A proline in a surface loop, with an arginine close by on either side, marks this site on a receptor-type protein kinase from the wasp Vespula. The binder is a nanobody of 124 residues. All structures, and every gain, loss or tie between designs, are computed estimates and not measurements.

Target, possibly a single domain: MRCDFIEITKCRNLTSVRLRGCDWVTADFLLSLVRYNRNLRRLVLADCYQISDEAVESMFEFLTTLTDLSLEKTAITDKSLLAMIEHGVTAIEYLDLRYCHGITDYGLMLLRPLRSMKKLWILGCRSITERGLASFRERTDIDLPQRPICAIRPLSLQV

Starting nanobody: DVQLVESGGGLVQPGGSLRLSCAYSGSNFFVLRVDWYRQAPGKERELVAGIFIARKKRADSTNYADSVKGRFTISRDSAKNTVYLQMNSLKPEDTAVYYCNAEVLRERDVDDYWGQGTQVTVSS

Structure prediction before any mutation:
């Protein structure tokens, strides 16, 4: 499916944006989008192969109001999670990191200070070990659903 | 290593005030979050208040348990590496040992540290 792209960056005051499998989504596009829509609460960037740590770090410079974020199947690493912490993305409630192979046990532990987080999807994060997952579960109340077929709650409500 | 020292506990009459301090010290770490917990005899330890410390010059983010909202205020003095819990309008139900917990970032590790606790007793 082809995603609509250019006209979105001309919009202001968007609260929800969904971009799944959009090969044309670049770091520059993302930066333009978030600079002009600083009140975004819900953002899906799933399977956008050009999105990496640099794009995500730049995004968080302007956008700390997110409650729902999907980075499923992107090339991010623990560096993106560190950026989330350093910029204080403290409203996050739902975080989808499925099939992000650069996320490790360290990255998982970086999320503990974010007390707003309710659900975290990590299916397919090959670099998270059973030991790391067990340690994380002992130190948090975050729900770790294994089969989020119903998608992230807020994103499905926007459709 | 990281060391946490709580102070400011004591005996106070109902309606009184206390200010608890959690001073943290050591090297090669950054404090991401400080929480105050309390534990009354025979009860589970519970979160009282927390403060998230943003590194990128954003305002700190605070949170409170419903039972203390409006009476307790958490704050910090970055120059002194100290987090405070100002407790006003104290009630007998606030009697507990109060603990601070600091979640810290190191180069390749995120871990948390606990103080030894300070007793707060609210009694007429």
């Amino acid at each position: 499916m082809r995603c609509d792209f250019i006209e979105i960056t001309k919009c202001r005051n968007l609260t929800s944006v969904r971009l799944r499998g959009c090969d044309w989504v670049t770091a520059d596009f993302l930066l333009s989008l978030v600079r002009y829509n600083r009140n975004l609460r819900r953002l899906v960037l799933a399977d956008c192969y050009q999105i990496s740590d640099e794009a995500v770090e730049s995004m968080f410079e302007f956008l700390t109001t997110l409650t729902d974020l999907s980075l499923e199947k992107t090339a991010i690493t623990d560096k993106s999670l560190l950026a989330m912490i350093e910029h204080g993305v403290t409203a996050i409630e739902y975080l989808d990191l499925r099939y992000c192979h650069g996320i490790t046990d360290y990255g998982l532990m970086l999320l503990r200070p974010l007390r707003s987080m309710k659900k975290l999807w990590i299916l397919g994060c090959r670099s998270i070990t059973e030991r790391g997952l067990a340690s994380f579960r002992e130190r948090t109340d975050i729900d770790l659903p294994q089969r989020p077929i119903c998608a992230i709650r807020p994103l499905s409500l926007q459709v | 290593d990281v060391q946490l020292v709580e102070s400011g506990g004591g005996l106070v009459q109902p309606g009184g005030s206390l200010r608890l301090s959690c001073a943290y010290s050591g090297s090669n770490f950054f404090v991401l979050r400080v929480d105050w917990y309390r534990q009354a005899p025979g009860k589970e330890r519970e979160l009282v208040a927390g403060i998230f410390i943003a590194r990128k010059k954003r305002a700190d983010s605070t949170n409170y348990a419903d039972s203390v909202k409006g009476r307790f205020t958490i704050s910090r003095d970055s120059a002194k590496n100290t987090v405070y819990l100002q407790m006003n309008s104290l009630k007998p139900e606030d009697t507990a040992v109060y603990y601070c917990n600091a979640e810290v970032l190191r180069e390749r590790d995120v871990d948390d540290y606990w103080g030894q606790g300070t007793q707060v007793t609210v009694s007429s």

Numbering runs sequentially along each chain, without an antibody scheme. The proline is target P113, flanked by R112 and R115. Nanobody CDR1 meets this loop, CDR2 extends toward target E86 and H87, and CDR3 lies along the helix bearing target Y106. Substitutions are all in the nanobody, and each mutant is compared with the parent, the best design so far.

The mutant L32F, F52R, R108L, D109M comes out far behind in the prediction, with no reliable pose. In the parent, L32 and F52 both rest on target I85 and P113, while R108 and D109 only graze target Y106. Placing a charge against that nonpolar patch may be costly, but the four substitutions cannot be separated.

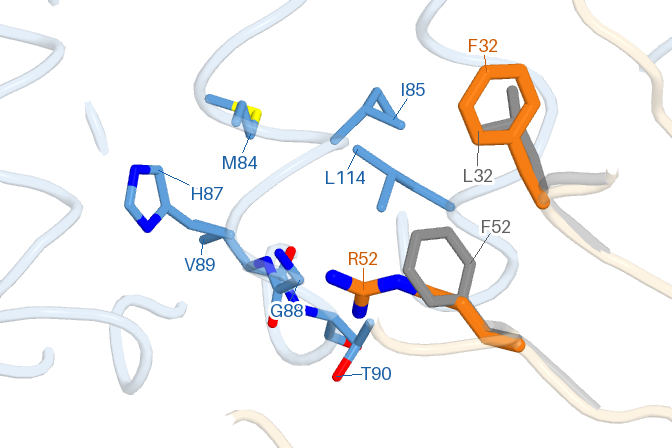
F52R and L32F overlaid on the parent's pose near target I85, G88, T90 and L114, with old side chains gray, new ones orange and target residues blue. In every panel, a dashed line is a polar contact in that particular model; the text counts only contacts that most of the models share.

Combining R33H, R55H, R58H and R108Y also leaves the mutant far behind and without a dependable pose. The parent's R33 hydrogen-bonds to the backbone of target P113, R55 forms a salt bridge with target E86, and R58 bonds to the backbone of target F60, E61 and H87. Histidine, shorter and mostly neutral, may be unable to keep these links.

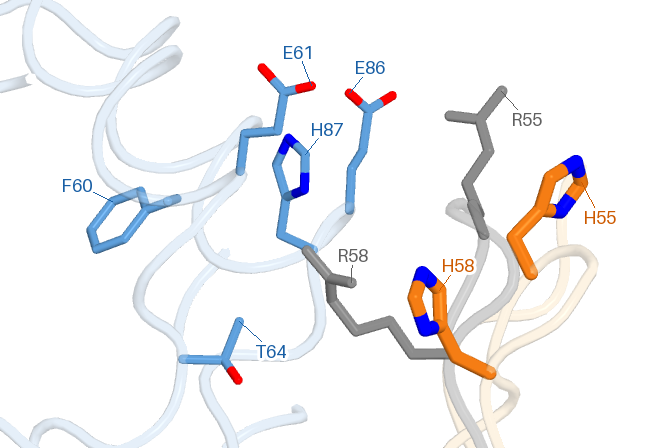
R58H and R55H overlaid on the parent's pose beside target F60, E61, E86 and H87.

With R55L and K57R in CDR2, the mutant comes out ahead in the prediction and becomes the parent. Position 55 trades its salt bridge with target E86 for a backbone-to-backbone hydrogen bond, and neighboring K56 takes over the charge pairing. R57 lies against target T64 and H87, where the lysine had no stable contact. This added reach plausibly outweighs the loss of the R58 bond to target E61.

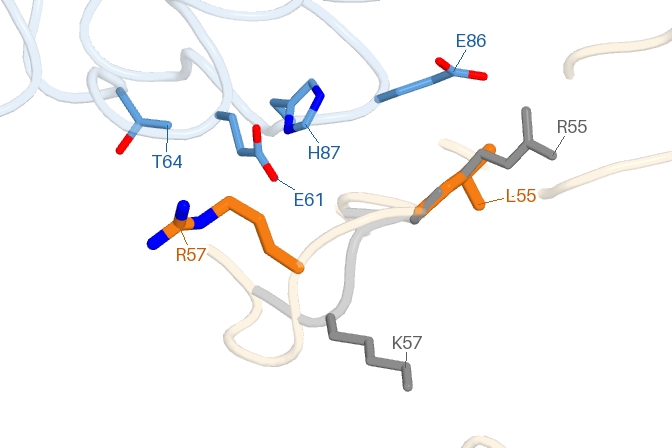
K57R and R55L with target E61, T64, E86 and H87.

L32F with R57F comes out behind. F32 touches target I85 and P113 as the leucine did, but F57 leaves target T64 and H87, and nanobody F52 slips off target P113 and L114. Bonds gained between R58 and the target backbone apparently do not compensate.

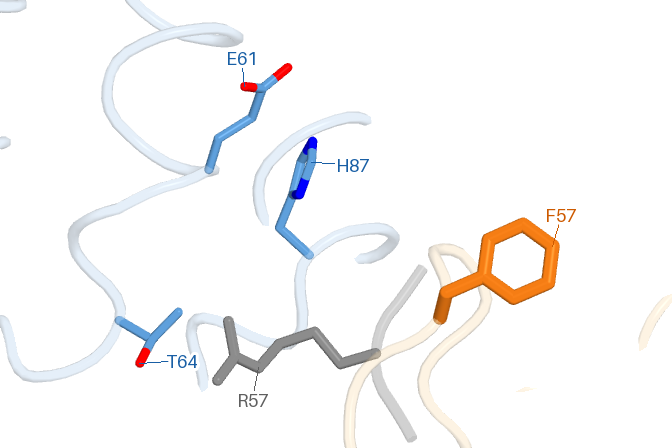
R57F near target E61, T64 and H87.

The pair A54Y and V110I falls far behind, and no trustworthy pose emerges. In the parent, A54 skims the target from I85 to G88, and V110 sits against target Y106, M109 and L110. Both substitutions add bulk, so crowding at either place is possible.

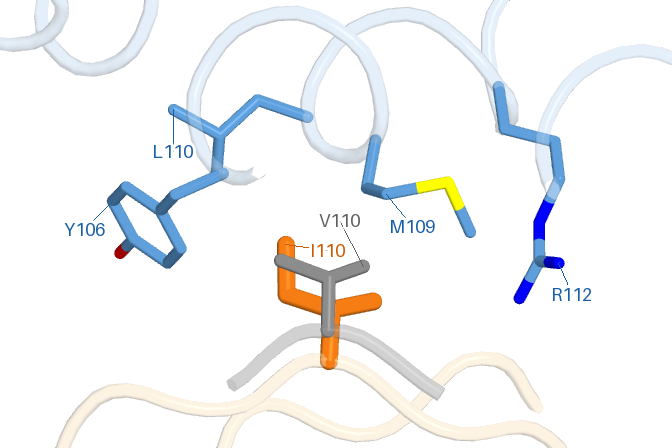
V110I with target Y106, M109, L110 and R112.

For L105Y with D109T in CDR3, the prediction is again far behind the parent, with the pose uncertain. L105 rests on target Y106, which D109 only brushes. A large ring at 105 might fit poorly, though these contacts do not establish a cause.

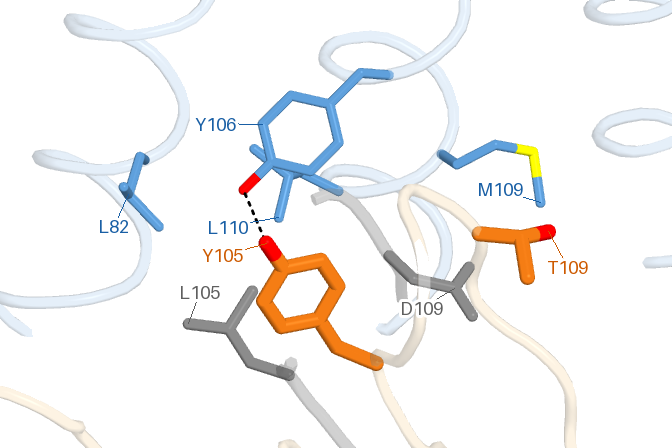
L105Y and D109T near target L82, Y106, M109 and L110.

The CDR3 mutant E103I, L105D, R108E, D111N comes out far ahead in the prediction, and all four substitutions are carried forward. I103 gives up salt bridges to target R112 and R115 and lies against R112 and P113, where a nonpolar side chain can cover the arginine's stem and the proline ring. D105 adds a hydrogen bond to target Y106, and E108 settles against the same tyrosine. N111 loses the salt bridge to target R139. Close packing and a well-placed hydrogen bond seem to be worth more here than the lost charge pairs, although no single substitution can be credited.

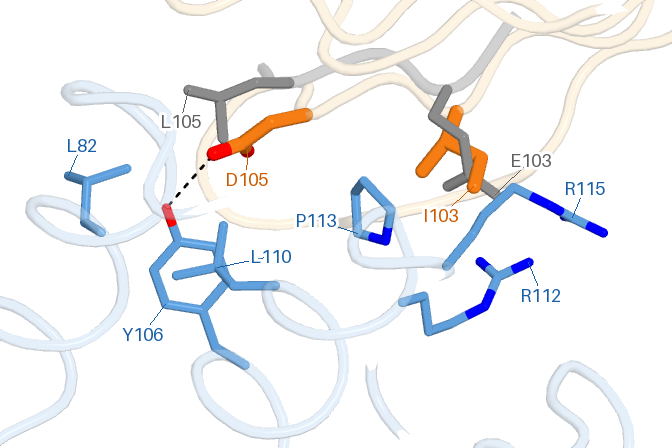
E103I and L105D with target Y106, R112, P113 and R115.

Together, L32I, F52L, R57T and I103L come out far behind. Positions 32 and 103 keep their partners, but L52 loses target G88, T90 and L114. In the current parent, R57 hydrogen-bonds to the backbone of target F60, E61 and H87, whereas the short T57 makes no lasting contact. The backbone bond from L55 to target E86 also disappears, so a loosened CDR2 is a likely explanation.

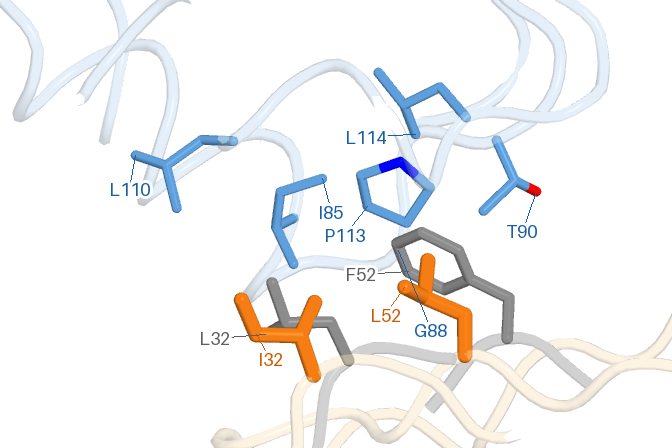
F52L and L32I near target I85, G88, T90, P113 and L114.

R57F paired with D105E likewise ends far behind. E105 keeps the hydrogen bond and packing with target Y106. F57 still touches target H87 but cannot donate the arginine's hydrogen bonds to backbone carbonyls, and L55 and K56 lose contacts as well. The pattern points to position 57 more than to 105.

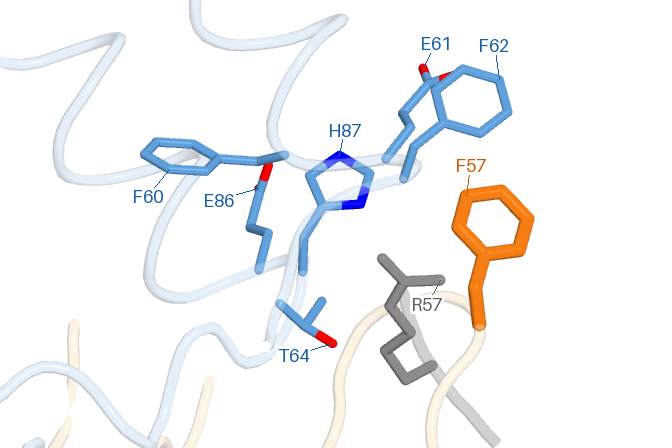
R57F beside target F60, E61, T64 and H87.

The mutant L32A, R33P, V110A, N111D comes out far behind, without a credible pose. The alanines shorten side chains that meet target P113 (from 32) and Y106 and M109 (from 110), and proline removes the arginine that bonds to the P113 backbone. Any of these could matter, and restoring the aspartate at 111 does not rescue the design.

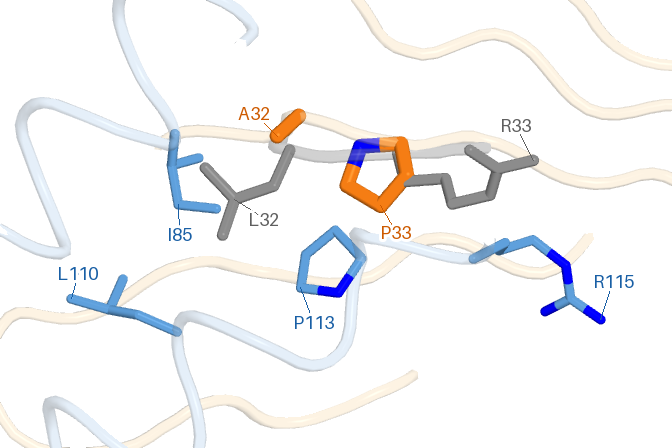
R33P and L32A overlaid on the parent's pose near target I85, P113 and R115.

F30T, F52Q, A54I and R58P put the mutant ahead in the prediction, making it the new parent. Q52 keeps only target P113 from the phenylalanine's broad footprint, while I54 now rests on target H87 and G88, which alanine only skimmed. Positions 30 and 58 have no stable contact before or after. K56 loses its salt bridges and R57 its bond to target H87, so the contacts explain the gain poorly. The new packing at 54 may contribute, as may a loop stiffened by proline.

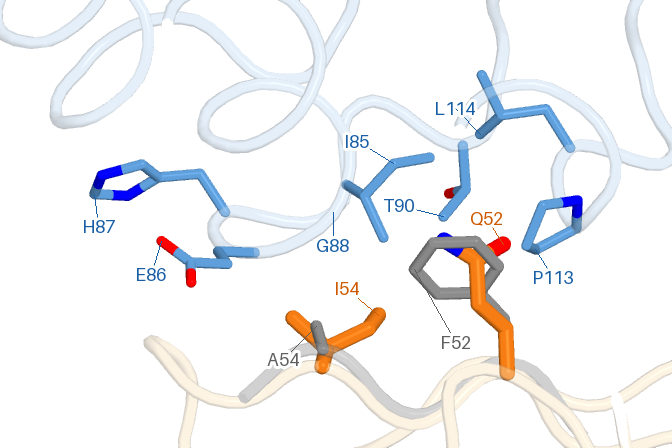
F52Q and A54I with target I85, H87, G88 and P113.

T30I with E108R comes out about level, and the parent is retained. Position 30 stays clear of the target. R108 lies against target Y106 as the glutamate did and adds a salt bridge to target D78, to no net benefit. The sign of the charge at 108 appears to matter little.

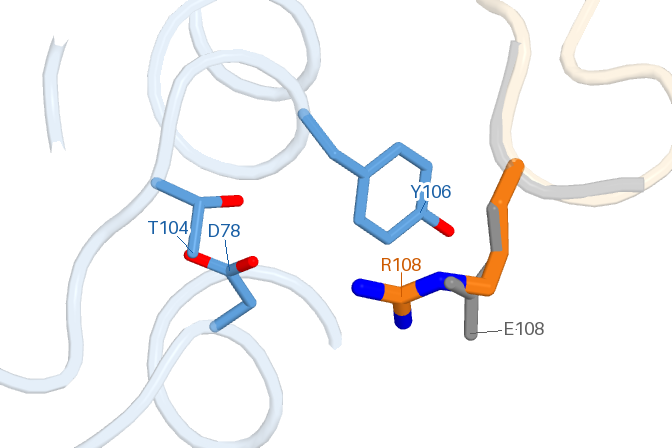
E108R with target D78, T104 and Y106.

With R33N, L55D, I103R and E108Y, the design drops far behind and cannot be placed reliably. N33 is much shorter than the arginine that lies along target P113 and R115. D55 would bring a negative charge near target E86, and R103 a positive one near target R112, so repulsion is plausible. The effect of a second ring against target Y106 is unresolved.

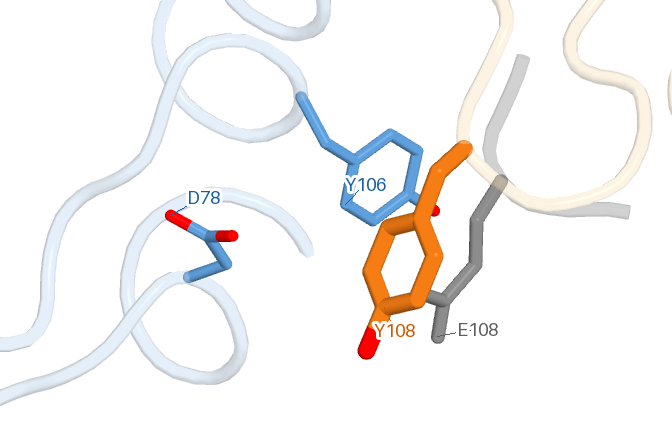
E108Y overlaid on the parent's pose near target D78 and Y106.

The mutant R33M, Q52H, L55K, N111E comes out behind in the prediction. H52 gains a hydrogen bond to the backbone of target I85, K55 gains a salt bridge with target E86, and E111 makes no stable contact. M33 keeps the packing on target P113 and R115 but loses the backbone hydrogen bond. That loss, with I103 leaving target P113 and E108 leaving target Y106, may outweigh the additions.

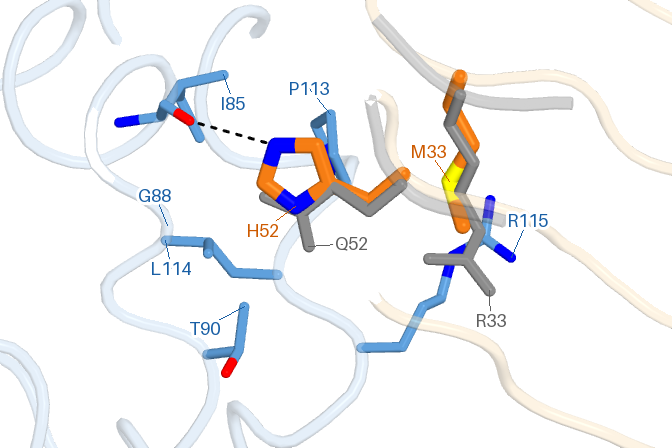
Q52H and R33M near target I85, P113 and R115.

D35Y, L55H, I103E and V110F leave the mutant far behind, with no convincing pose. Y35 cannot form the aspartate's salt bridge with target R115, and F110 may crowd target Y106 and M109. E103 reverses an earlier substitution, while H55 alters a residue that bonds through its backbone. Their separate effects are unknown.

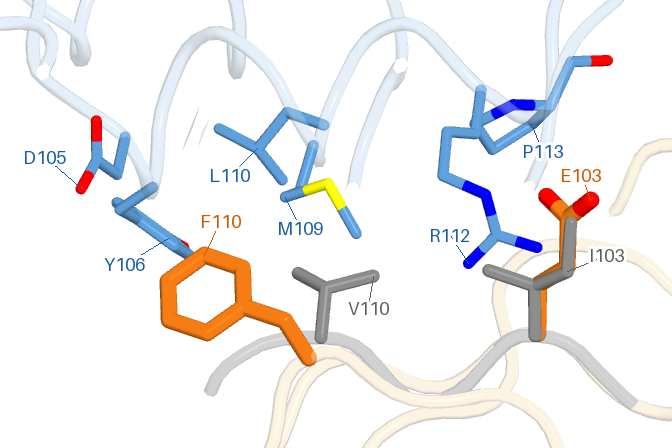
V110F and I103E overlaid on the parent's pose near target Y106, M109, R112 and P113.

The best design overall carries F30T, F52Q, A54I, R55L, K57R, R58P, E103I, L105D, R108E and D111N. It comes out far ahead of the starting nanobody in the prediction, and its interface is modelled with confidence.

Final nanobody: DVQLVESGGGLVQPGGSLRLSCAYSGSNFTVLRVDWYRQAPGKERELVAGIQIILKRPADSTNYADSVKGRFTISRDSAKNTVYLQMNSLKPEDTAVYYCNAIVDREEDVNDYWGQGTQVTVSS

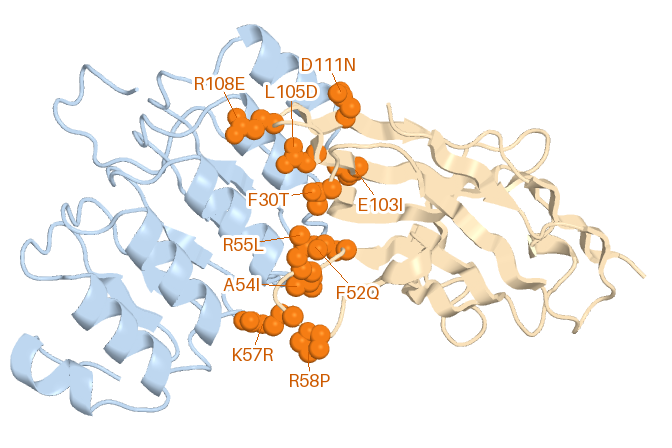
The final complex, with the target pale blue, the nanobody pale orange and side chains that differ from the start as orange spheres.

On this target, the predictions favor a binder that surrounds P113 and anchors on both sides of it. Nanobody L32, R33, Q52 and I103 cover the proline, with R33 also bonding to its backbone, while D35 and D112 pair with target R115 and R112. On one side, CDR2 is best served by an arginine at 57 that reaches the backbone of target F60 and E61, backbone bonds from 55 and 56 to target E86, and a branched nonpolar residue at 54 against target H87 and G88. On the other, target Y106 suits a hydrogen-bond acceptor at 105, a long side chain of either charge at 108 and a compact valine at 110.

The predictions argue against replacing R33, R57 or V110, since every mutant that does so falls behind, though always with other substitutions present. Like charges facing target E86 or R112 are also best avoided. Extra salt bridges alone are a poor guide, because the largest predicted gain comes while giving some up.